Our starting design was a 126-residue nanobody, set against a DUF7210 domain-containing protein from Clostridium. Every structure here is a model, and every effect on binding was calculated rather than measured.

The target, possibly one domain of the protein: MASKKDIEMVKVKALKNIKYNTTIVNADDEFEINKVDEEELVKNNLVKVLEVIITQEEEKTNTEESK

The starting nanobody: QVQLQESGGGLVQAGGSLRLSCAASGGISSIDTMAWFRQAPGKAREFAAGIVVENGATDYEDSVKGRFTISRDNAKNTMYLQMNSLKPEDTAVYYCAANIPRIAIRFGSADSYDYWGKGTQVTVSS

Modelled complex:
């Protein structure tokens, strides 16, 4: 049931003041979203994609070094 | 279906205080954000304050920051708006709003909210 081994995160910039999950993000702030949410948020013009982040299970840390 | 009922509005002198309440009932386990909007005569409905149900995170319109405080009592399913240092320009019908869970919403946009109360009048006299 644990499927967090290869978590794909996407670094984005908010284009509007938004609530993502439980976080309030102001326009122009950078934050991370799960990859599965990218299409909806981009399609609705809520965020701009900056980069894709892949986090390995063992570290449970987001690193920019992932391929 | 969620029902929202505002109360606590009324007439108050400038500089005074009021506390609005919004009682939620029905399918309340399916809401994730609540907010207060206000509509002055002849104006569009405007965001005043909002709160994320799960963690209590809040945001405020600049014109009410420091004077208004939004809060929620999870046990009573009731949201509050404490309004201090009231000004005549705060005169409006105040609406409680709530949304069904979405991954992201425009927090201060009325279009983001699915359920609305009927509103309560707040009148601030000078």
């Amino acid at each position: 049931m644990a499927s967090k081994k290869d978590i794909e995160m996407v670094k984005v910039k908010a284009l509007k003041n938004i609530k993502y999950n439980t976080t309030i993000v102001n326009a122009d702030d950078e934050f991370e979203i799960n990859k599965v949410d990218e299409e909806e948020l981009v399609k609705n013009n809520l965020v701009k994609v900056l980069e894709v982040i892949i986090t390995q299970e063992e570290e449970k840390t987001n690193t920019e070094e992932s391929k | 279906q969620v029902q929202l009922q505002e109360s606590g509005g009324g007439l108050v002198q400038a500089g005074g205080s009021l506390r609005l309440s919004c009682a939620a009932s029905g399918g309340i386990s399916s809401i994730d954000t609540m907010a207060w909007f206000r509509q002055a005569p002849g104006k569009a409905r405007e965001f005043a304050a909002g709160i994320v149900v799960e963690n209590g995170a809040t945001d405020y319109e600049d014109s009410v920051k420091g004077r208004f405080t939004i809060s929620r009592d999870n046990a009573k399913n009731t949201m509050y708006l404490q309004m201090n240092s009231l000004k005549p320009e705060d005169t409006a019908v105040y609406y409680c709003a709530a949304n069904i869970p979405r991954i992201a919403i425009r927090f201060g946009s009325a279009d983001s909210y699915d359920y609305w109360g009927k509103g309560t009048q707040v009148t601030v006299s000078s």

Numbering runs sequentially along each chain, without antibody conventions. The binder's CDR3 lay along a target strand, with Ile103, Ile105 and Phe107 making backbone hydrogen bonds to the target's Asn21, Lys19 and Asn17. Between them, Ala104 rested on the target's Tyr20 and Leu41, and Arg106 on its Lys16 and Leu46. CDR2 covered the target's Thr22 and Ile24, while Asp32 of CDR1 formed a salt bridge with Lys19.

## Mutant 1: positions 54 and 103

E54H/I103R gave a poorer predicted binder than the start. Glu54 in CDR2 had touched the target's Thr22, and Ile103 had packed against its Tyr20 and Asp37. The mutant could not be placed with confidence, so its contacts are unknown. A long, charged arginine may suit that spot less than a compact hydrophobe, even with an aspartate nearby.

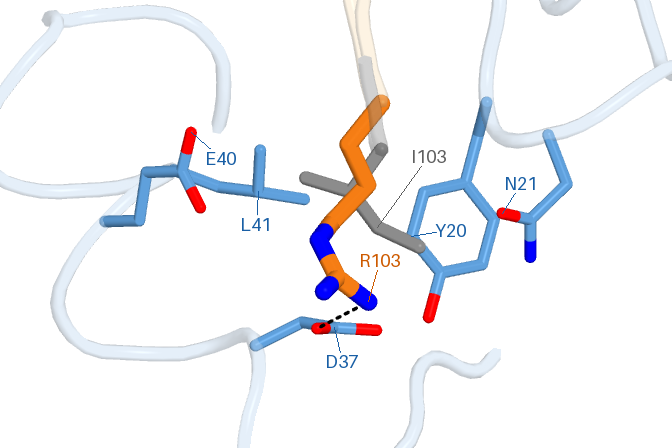
I103R near the target's Tyr20, Asn21 and Asp37, with the old side chain gray, the new one orange and target residues blue. The close-ups each come from a single predicted structure, whose polar contacts are dashed; the text goes by what most predictions agree on, which may be fewer bonds.

## Mutant 2: positions 104 and 105

With A104I/I105F, the modelled interface deteriorated. Both swaps enlarged CDR3 side chains, one against the target's Tyr20 and Leu41, the other against its Lys19. No reliable pose emerged. Perhaps the space that held alanine's methyl group could not take isoleucine, though the swaps were not tested separately.

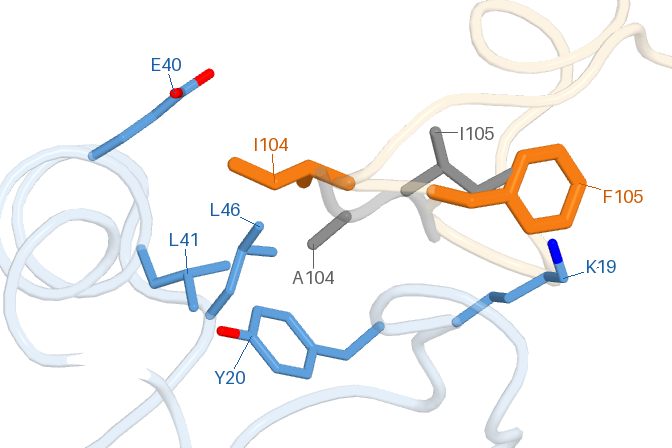
A104I/I105F beside the target's Lys19, Tyr20 and Leu41.

## Mutant 3: positions 54 and 105

E54R/I105M left predicted binding about the same, and the start remained the current lead. Arg54 touched the target's Thr22 as glutamate had, suggesting that charge mattered little there. Met105 kept isoleucine's backbone bond and packing with the target's Lys19, although the binder's Phe107 lost touch with that lysine.

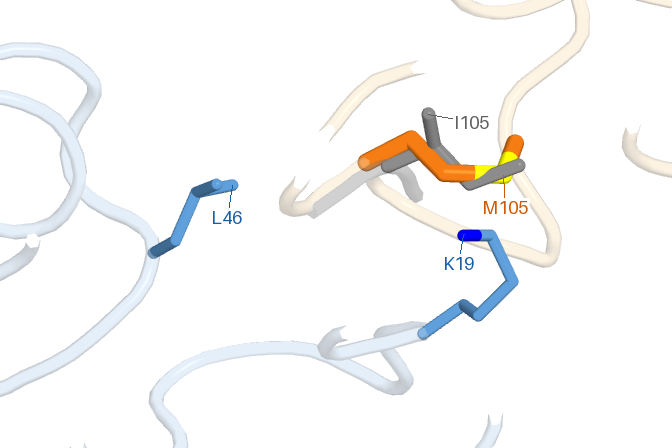
I105M with the target's Lys19 and Leu46.

## Mutant 4: positions 103 and 104

The calculation disfavored I103E/A104H, and the pose became uncertain. Both original residues had leaned on the target's Tyr20. Glutamate may have brought negative charge too near the target's Asp37 and Glu40, or histidine may have crowded the site by Leu41.

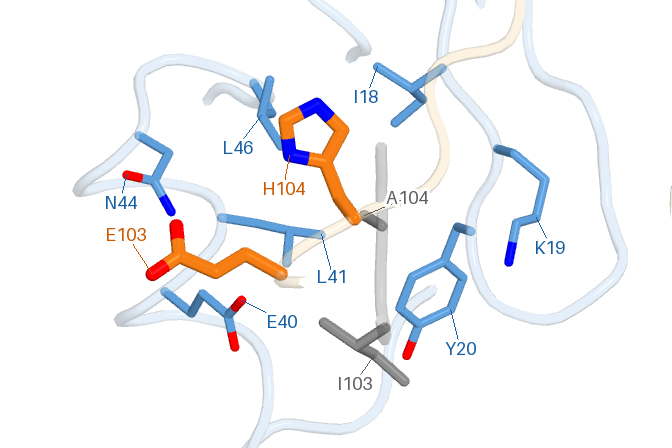
I103E/A104H laid onto the earlier design's pose, near the target's Tyr20, Glu40 and Leu41.

## Mutant 5: positions 105 and 107

I105Q/F107E was a poorer predicted binder, with no dependable placement. Ile105 and Phe107 had flanked the target's Lys19, with Phe107 also reaching its Ile24. An acid near a lysine sounds attractive, but lysine also has a hydrocarbon stem, and these polar swaps probably gave up the packing around it.

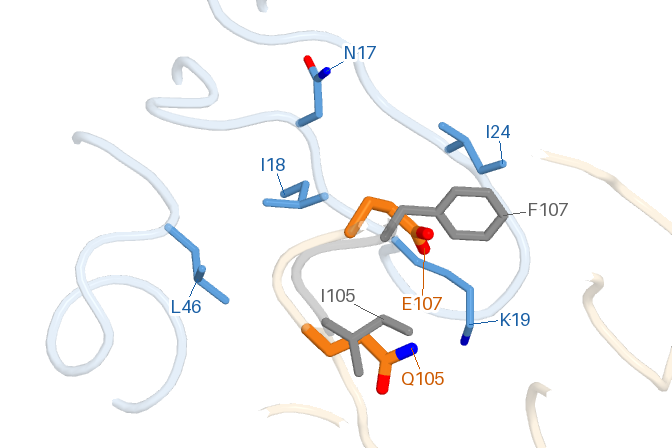
I105Q/F107E around the target's Asn17, Lys19 and Ile24.

## Mutant 6: positions 105 and 107

With I105Y/F107V, the modelled interface improved, and this mutant became the current lead. Tyr105 kept the backbone bond and packing with the target's Lys19. Val107 kept phenylalanine's contacts with Asn17, Lys19 and Ile24 and added Ile18, while the binder's Asp59 came off Ile24. Tyrosine offers a flat face to a lysine stem, and valine favors strand geometry, so either could have helped.

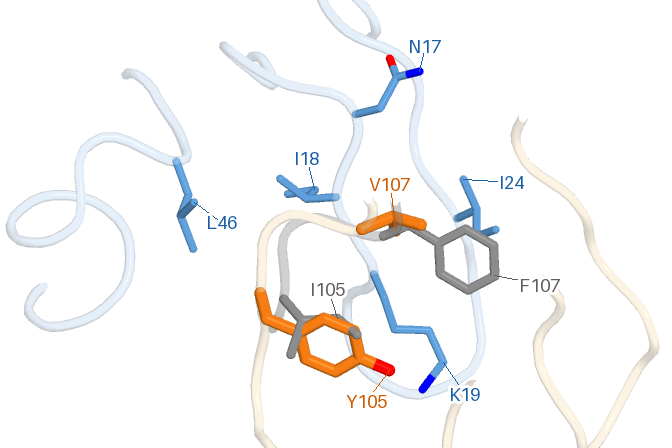
I105Y/F107V along the target's Asn17, Ile18, Lys19 and Ile24.

## Mutant 7: positions 32 and 33

The calculation favored D32E/T33D, and both CDR1 swaps joined the current lead. Glu32 preserved the salt bridge to the target's Lys19. Thr33 had only grazed that lysine, whereas Asp33 formed a salt bridge of its own, plausibly the source of the gain. In CDR2, Asp59 returned to the target's Ile24 but lost a hydrogen bond to Asn17, and Ala57 left Ile24.

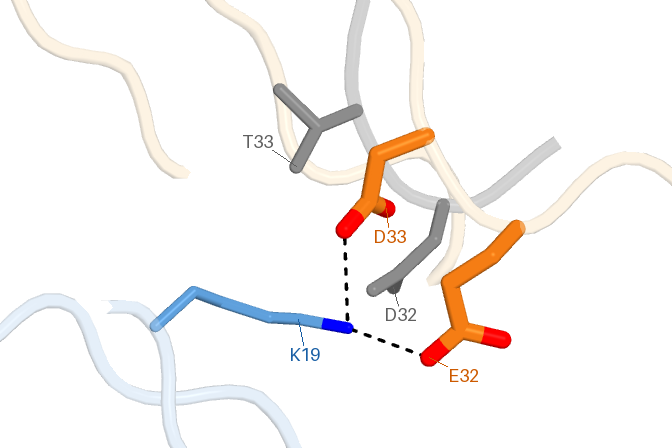
D32E/T33D at the target's Lys19.

## Mutant 8: positions 105 and 106

Y105D/R106W made a far poorer predicted binder, whose position on the target was unresolved. Tyr105 had packed on the target's Lys19, and Arg106 had lain against its Lys16, positive beside positive. Tryptophan removed that like-charge pairing, but its bulk, or the loss of the tyrosine ring, apparently outweighed any relief.

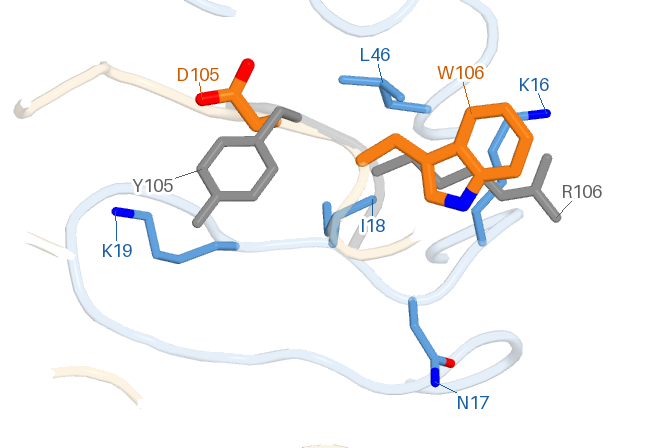
Y105D/R106W near the target's Lys16, Asn17 and Lys19.

## Mutant 9: positions 33 and 105

The modelled interface deteriorated sharply with D33Y/Y105F. Tyr33 packed on the target's Lys19 and Ile24, but the salt bridge made by Asp33 was gone. Phe105 made the same contacts with Lys19 as tyrosine had. That points toward the lost charge pair, although the missing tyrosine hydroxyl may also have counted.

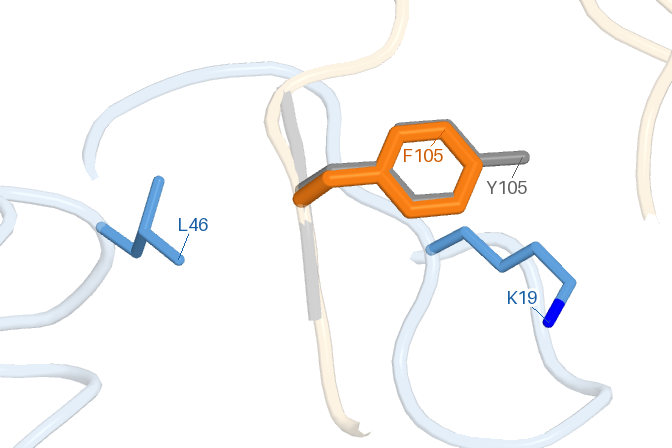
Y105F with the target's Lys19 and Leu46.

## Mutant 10: positions 52 and 103

V52N/I103A was strongly disfavored by the calculation and yielded no trustworthy pose. In the current lead, Val52 of CDR2 packed on the target's Lys19 and Ile24, and Ile103 lay against the helix carrying Asp37 and Glu40. Making one polar and trimming the other probably removed nonpolar packing in both places.

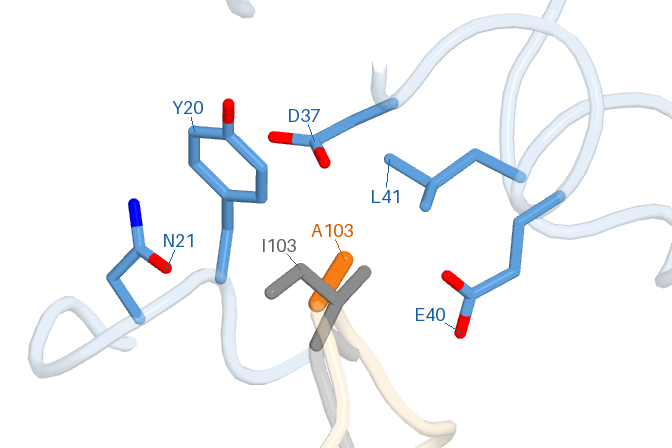
I103A near the target's Tyr20, Asp37 and Glu40.

## Mutant 11: positions 104 and 107

A104Y/V107F was a much poorer predicted binder, again without a secure pose. Val107 had fitted along the target's Asn17, Ile18 and Lys19. Phenylalanine had been accommodated there in the starting design, so suspicion falls more on the tyrosine, a large ring where alanine had met the target's Tyr20 and Leu41.

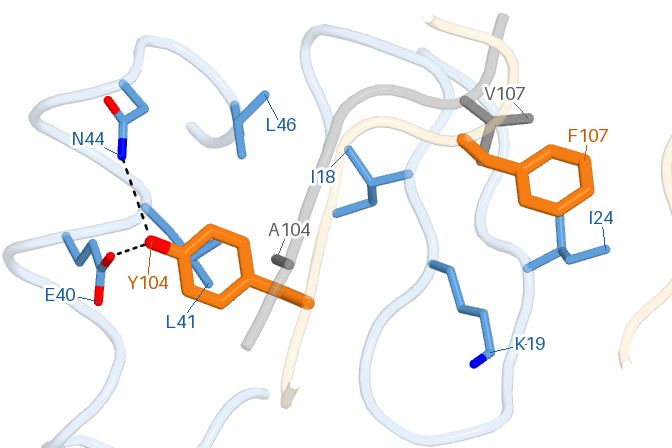
A104Y/V107F among the target's Ile18, Lys19, Ile24 and Leu41.

## Mutant 12: positions 33 and 59

With D33E/D59F, the modelled interface deteriorated greatly. Asp33 had paired with the target's Lys19 and Asp59 had packed on its Ile24, but neither replacement held a steady contact. The binder's Val52 also lost Ile24, and Glu54 lost Thr22. Keeping the charge at 33 was not enough here: the longer acid may have fitted badly, or the new ring may have displaced CDR2.

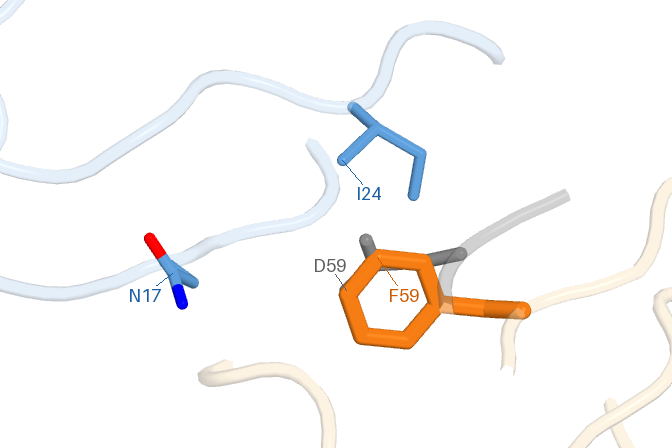
D59F near the target's Asn17 and Ile24.

## Mutant 13: positions 58 and 104

The calculation strongly disfavored T58M/A104L and could not settle on a pose. Thr58 in CDR2 had merely brushed the target's Ile24, whereas Ala104 sat directly against its Tyr20 and Leu41. Every enlargement of Ala104 had now come with an uncertain pose, suggesting a tight space, though each had a second swap alongside.

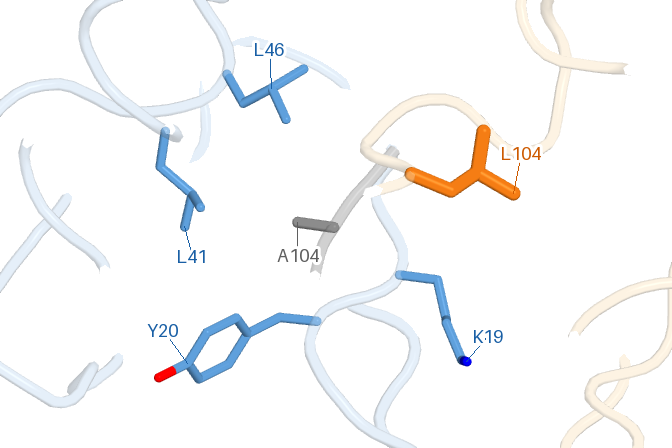
A104L laid onto the earlier design's pose, by the target's Tyr20, Leu41 and Leu46.

## Mutant 14: positions 52 and 106

V52S/R106Q gave a far poorer predicted binder. Gln106 still packed on the target's Lys16, now without a like charge. Ser52, however, lost valine's hold on the target's Lys19 and Ile24. Around it, the binder's Glu54 and Asn55 let go of Thr22, and Asp59 of Ile24. Val52 may therefore have been a hydrophobic anchor for CDR2.

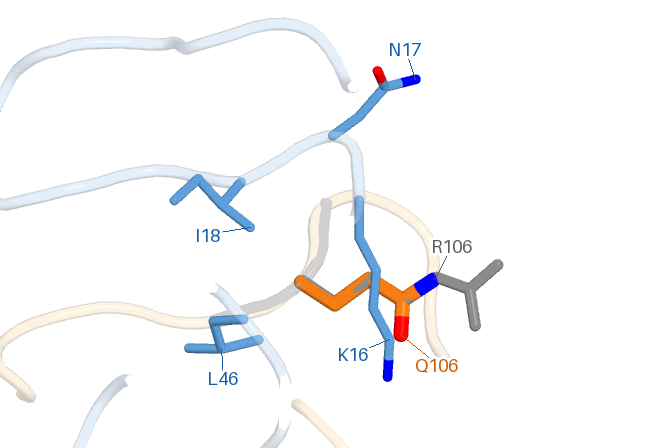
R106Q with the target's Lys16, Asn17 and Leu46.

## Mutant 15: positions 58 and 106

T58A/R106D was a better predicted binder and took over as the current lead. Ala58, like threonine, hardly touched the target's Ile24. Asp106 packed on the target's Lys16, replacing a like charge with an opposite one, though no salt bridge appeared. The binder's Asp59 regained its hydrogen bond to Asn17, while Glu54 left Thr22. Better electrostatics is a reasonable explanation, but the swaps came together.

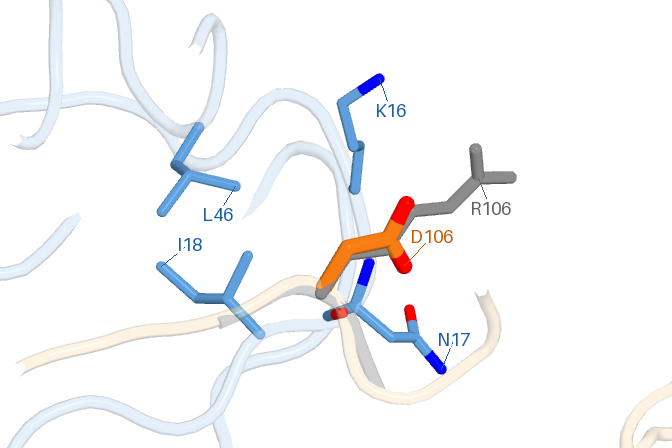
R106D with the target's Lys16, Asn17 and Leu46.

## Mutant 16: positions 59 and 103

D59S/I103V made little difference to the calculation and was not kept. Ser59 gave up the hydrogen bond to the target's Asn17 and most of the contact with Ile24. Val103 retained isoleucine's backbone bond to the target's Asn21 and its packing on Tyr20, and also touched Asp37. A similar branched hydrophobe seemed acceptable there.

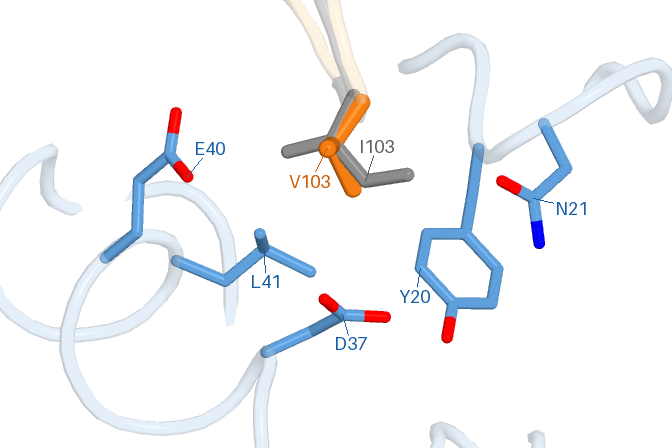
I103V by the target's Tyr20, Asn21 and Asp37.

## Mutant 17: positions 59 and 102

D59S/R102K was disfavored by the calculation. Ser59 again lost the bond to the target's Asn17 and only skimmed Ile24. At CDR3 position 102, neither arginine nor lysine made a lasting target contact. The contacts do not explain the difference from the previous mutant: Lys102 may have acted indirectly, or Val103 may have offset a cost of serine.

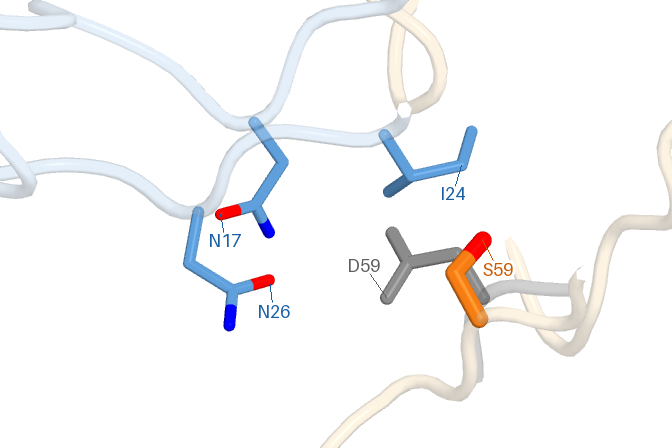
D59S near the target's Asn17, Ile24 and Asn26.

## Mutant 18: positions 55 and 102

With N55H/R102K, the modelled interface deteriorated markedly. Yet His55 in CDR2 kept asparagine's hydrogen bond to the backbone of the target's Thr22. Lys102 now grazed the target's Lys19, and the binder's Glu32 gained packing on it. An extra positive charge there might be unwelcome, but these contacts hardly account for so large a drop.

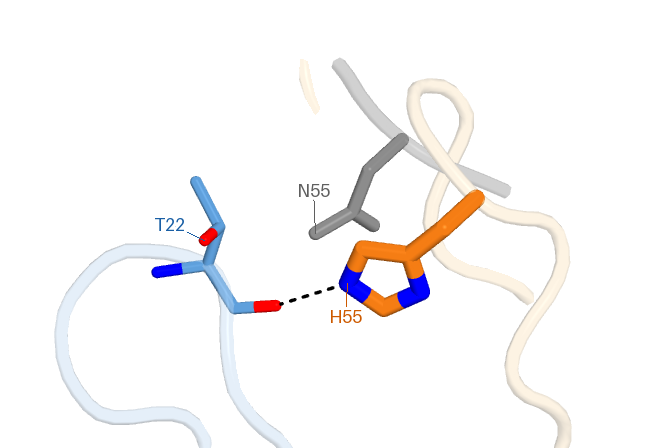
N55H at the target's Thr22.

## The resulting design

The best design overall was mutant 15: QVQLQESGGGLVQAGGSLRLSCAASGGISSIEDMAWFRQAPGKAREFAAGIVVENGAADYEDSVKGRFTISRDNAKNTMYLQMNSLKPEDTAVYYCAANIPRIAYDVGSADSYDYWGKGTQVTVSS

It carried D32E/T33D/T58A/I105Y/R106D/F107V and was a far better predicted binder than the start, with a confidently modelled interface.

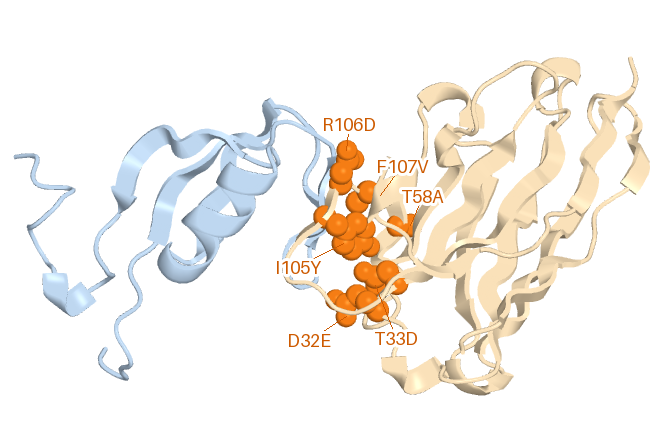
The whole final complex, with the target pale blue, the binder pale orange and side chains that differ from the start as orange spheres.

## What this target wants

The predictions favor a CDR3 that pairs its backbone with the target's Asn17, Lys19 and Asn21, and a binder that surrounds Lys19 with both packing and negative charge. Here that meant Tyr105 and Val107 alongside the lysine, with salt bridges from Glu32 and Asp33. They also favor an acid at binder position 106, next to the target's Lys16.

Elsewhere, the preferred binder side chains were compact: isoleucine or valine at 103, alanine at 104 against the target's Tyr20 and Leu41, and valine at 52 against Lys19 and Ile24. Asn55 and Asp59 supplied hydrogen bonds to the target's Thr22 and Asn17.

Because every swap came in a pair, the cautions are inferences. The calculations argue against enlarging 104, putting a charge or alanine at 103, making 52 polar, replacing Asp33 or Arg102, and trading the packing side chains at 105 and 107 for glutamine or acids.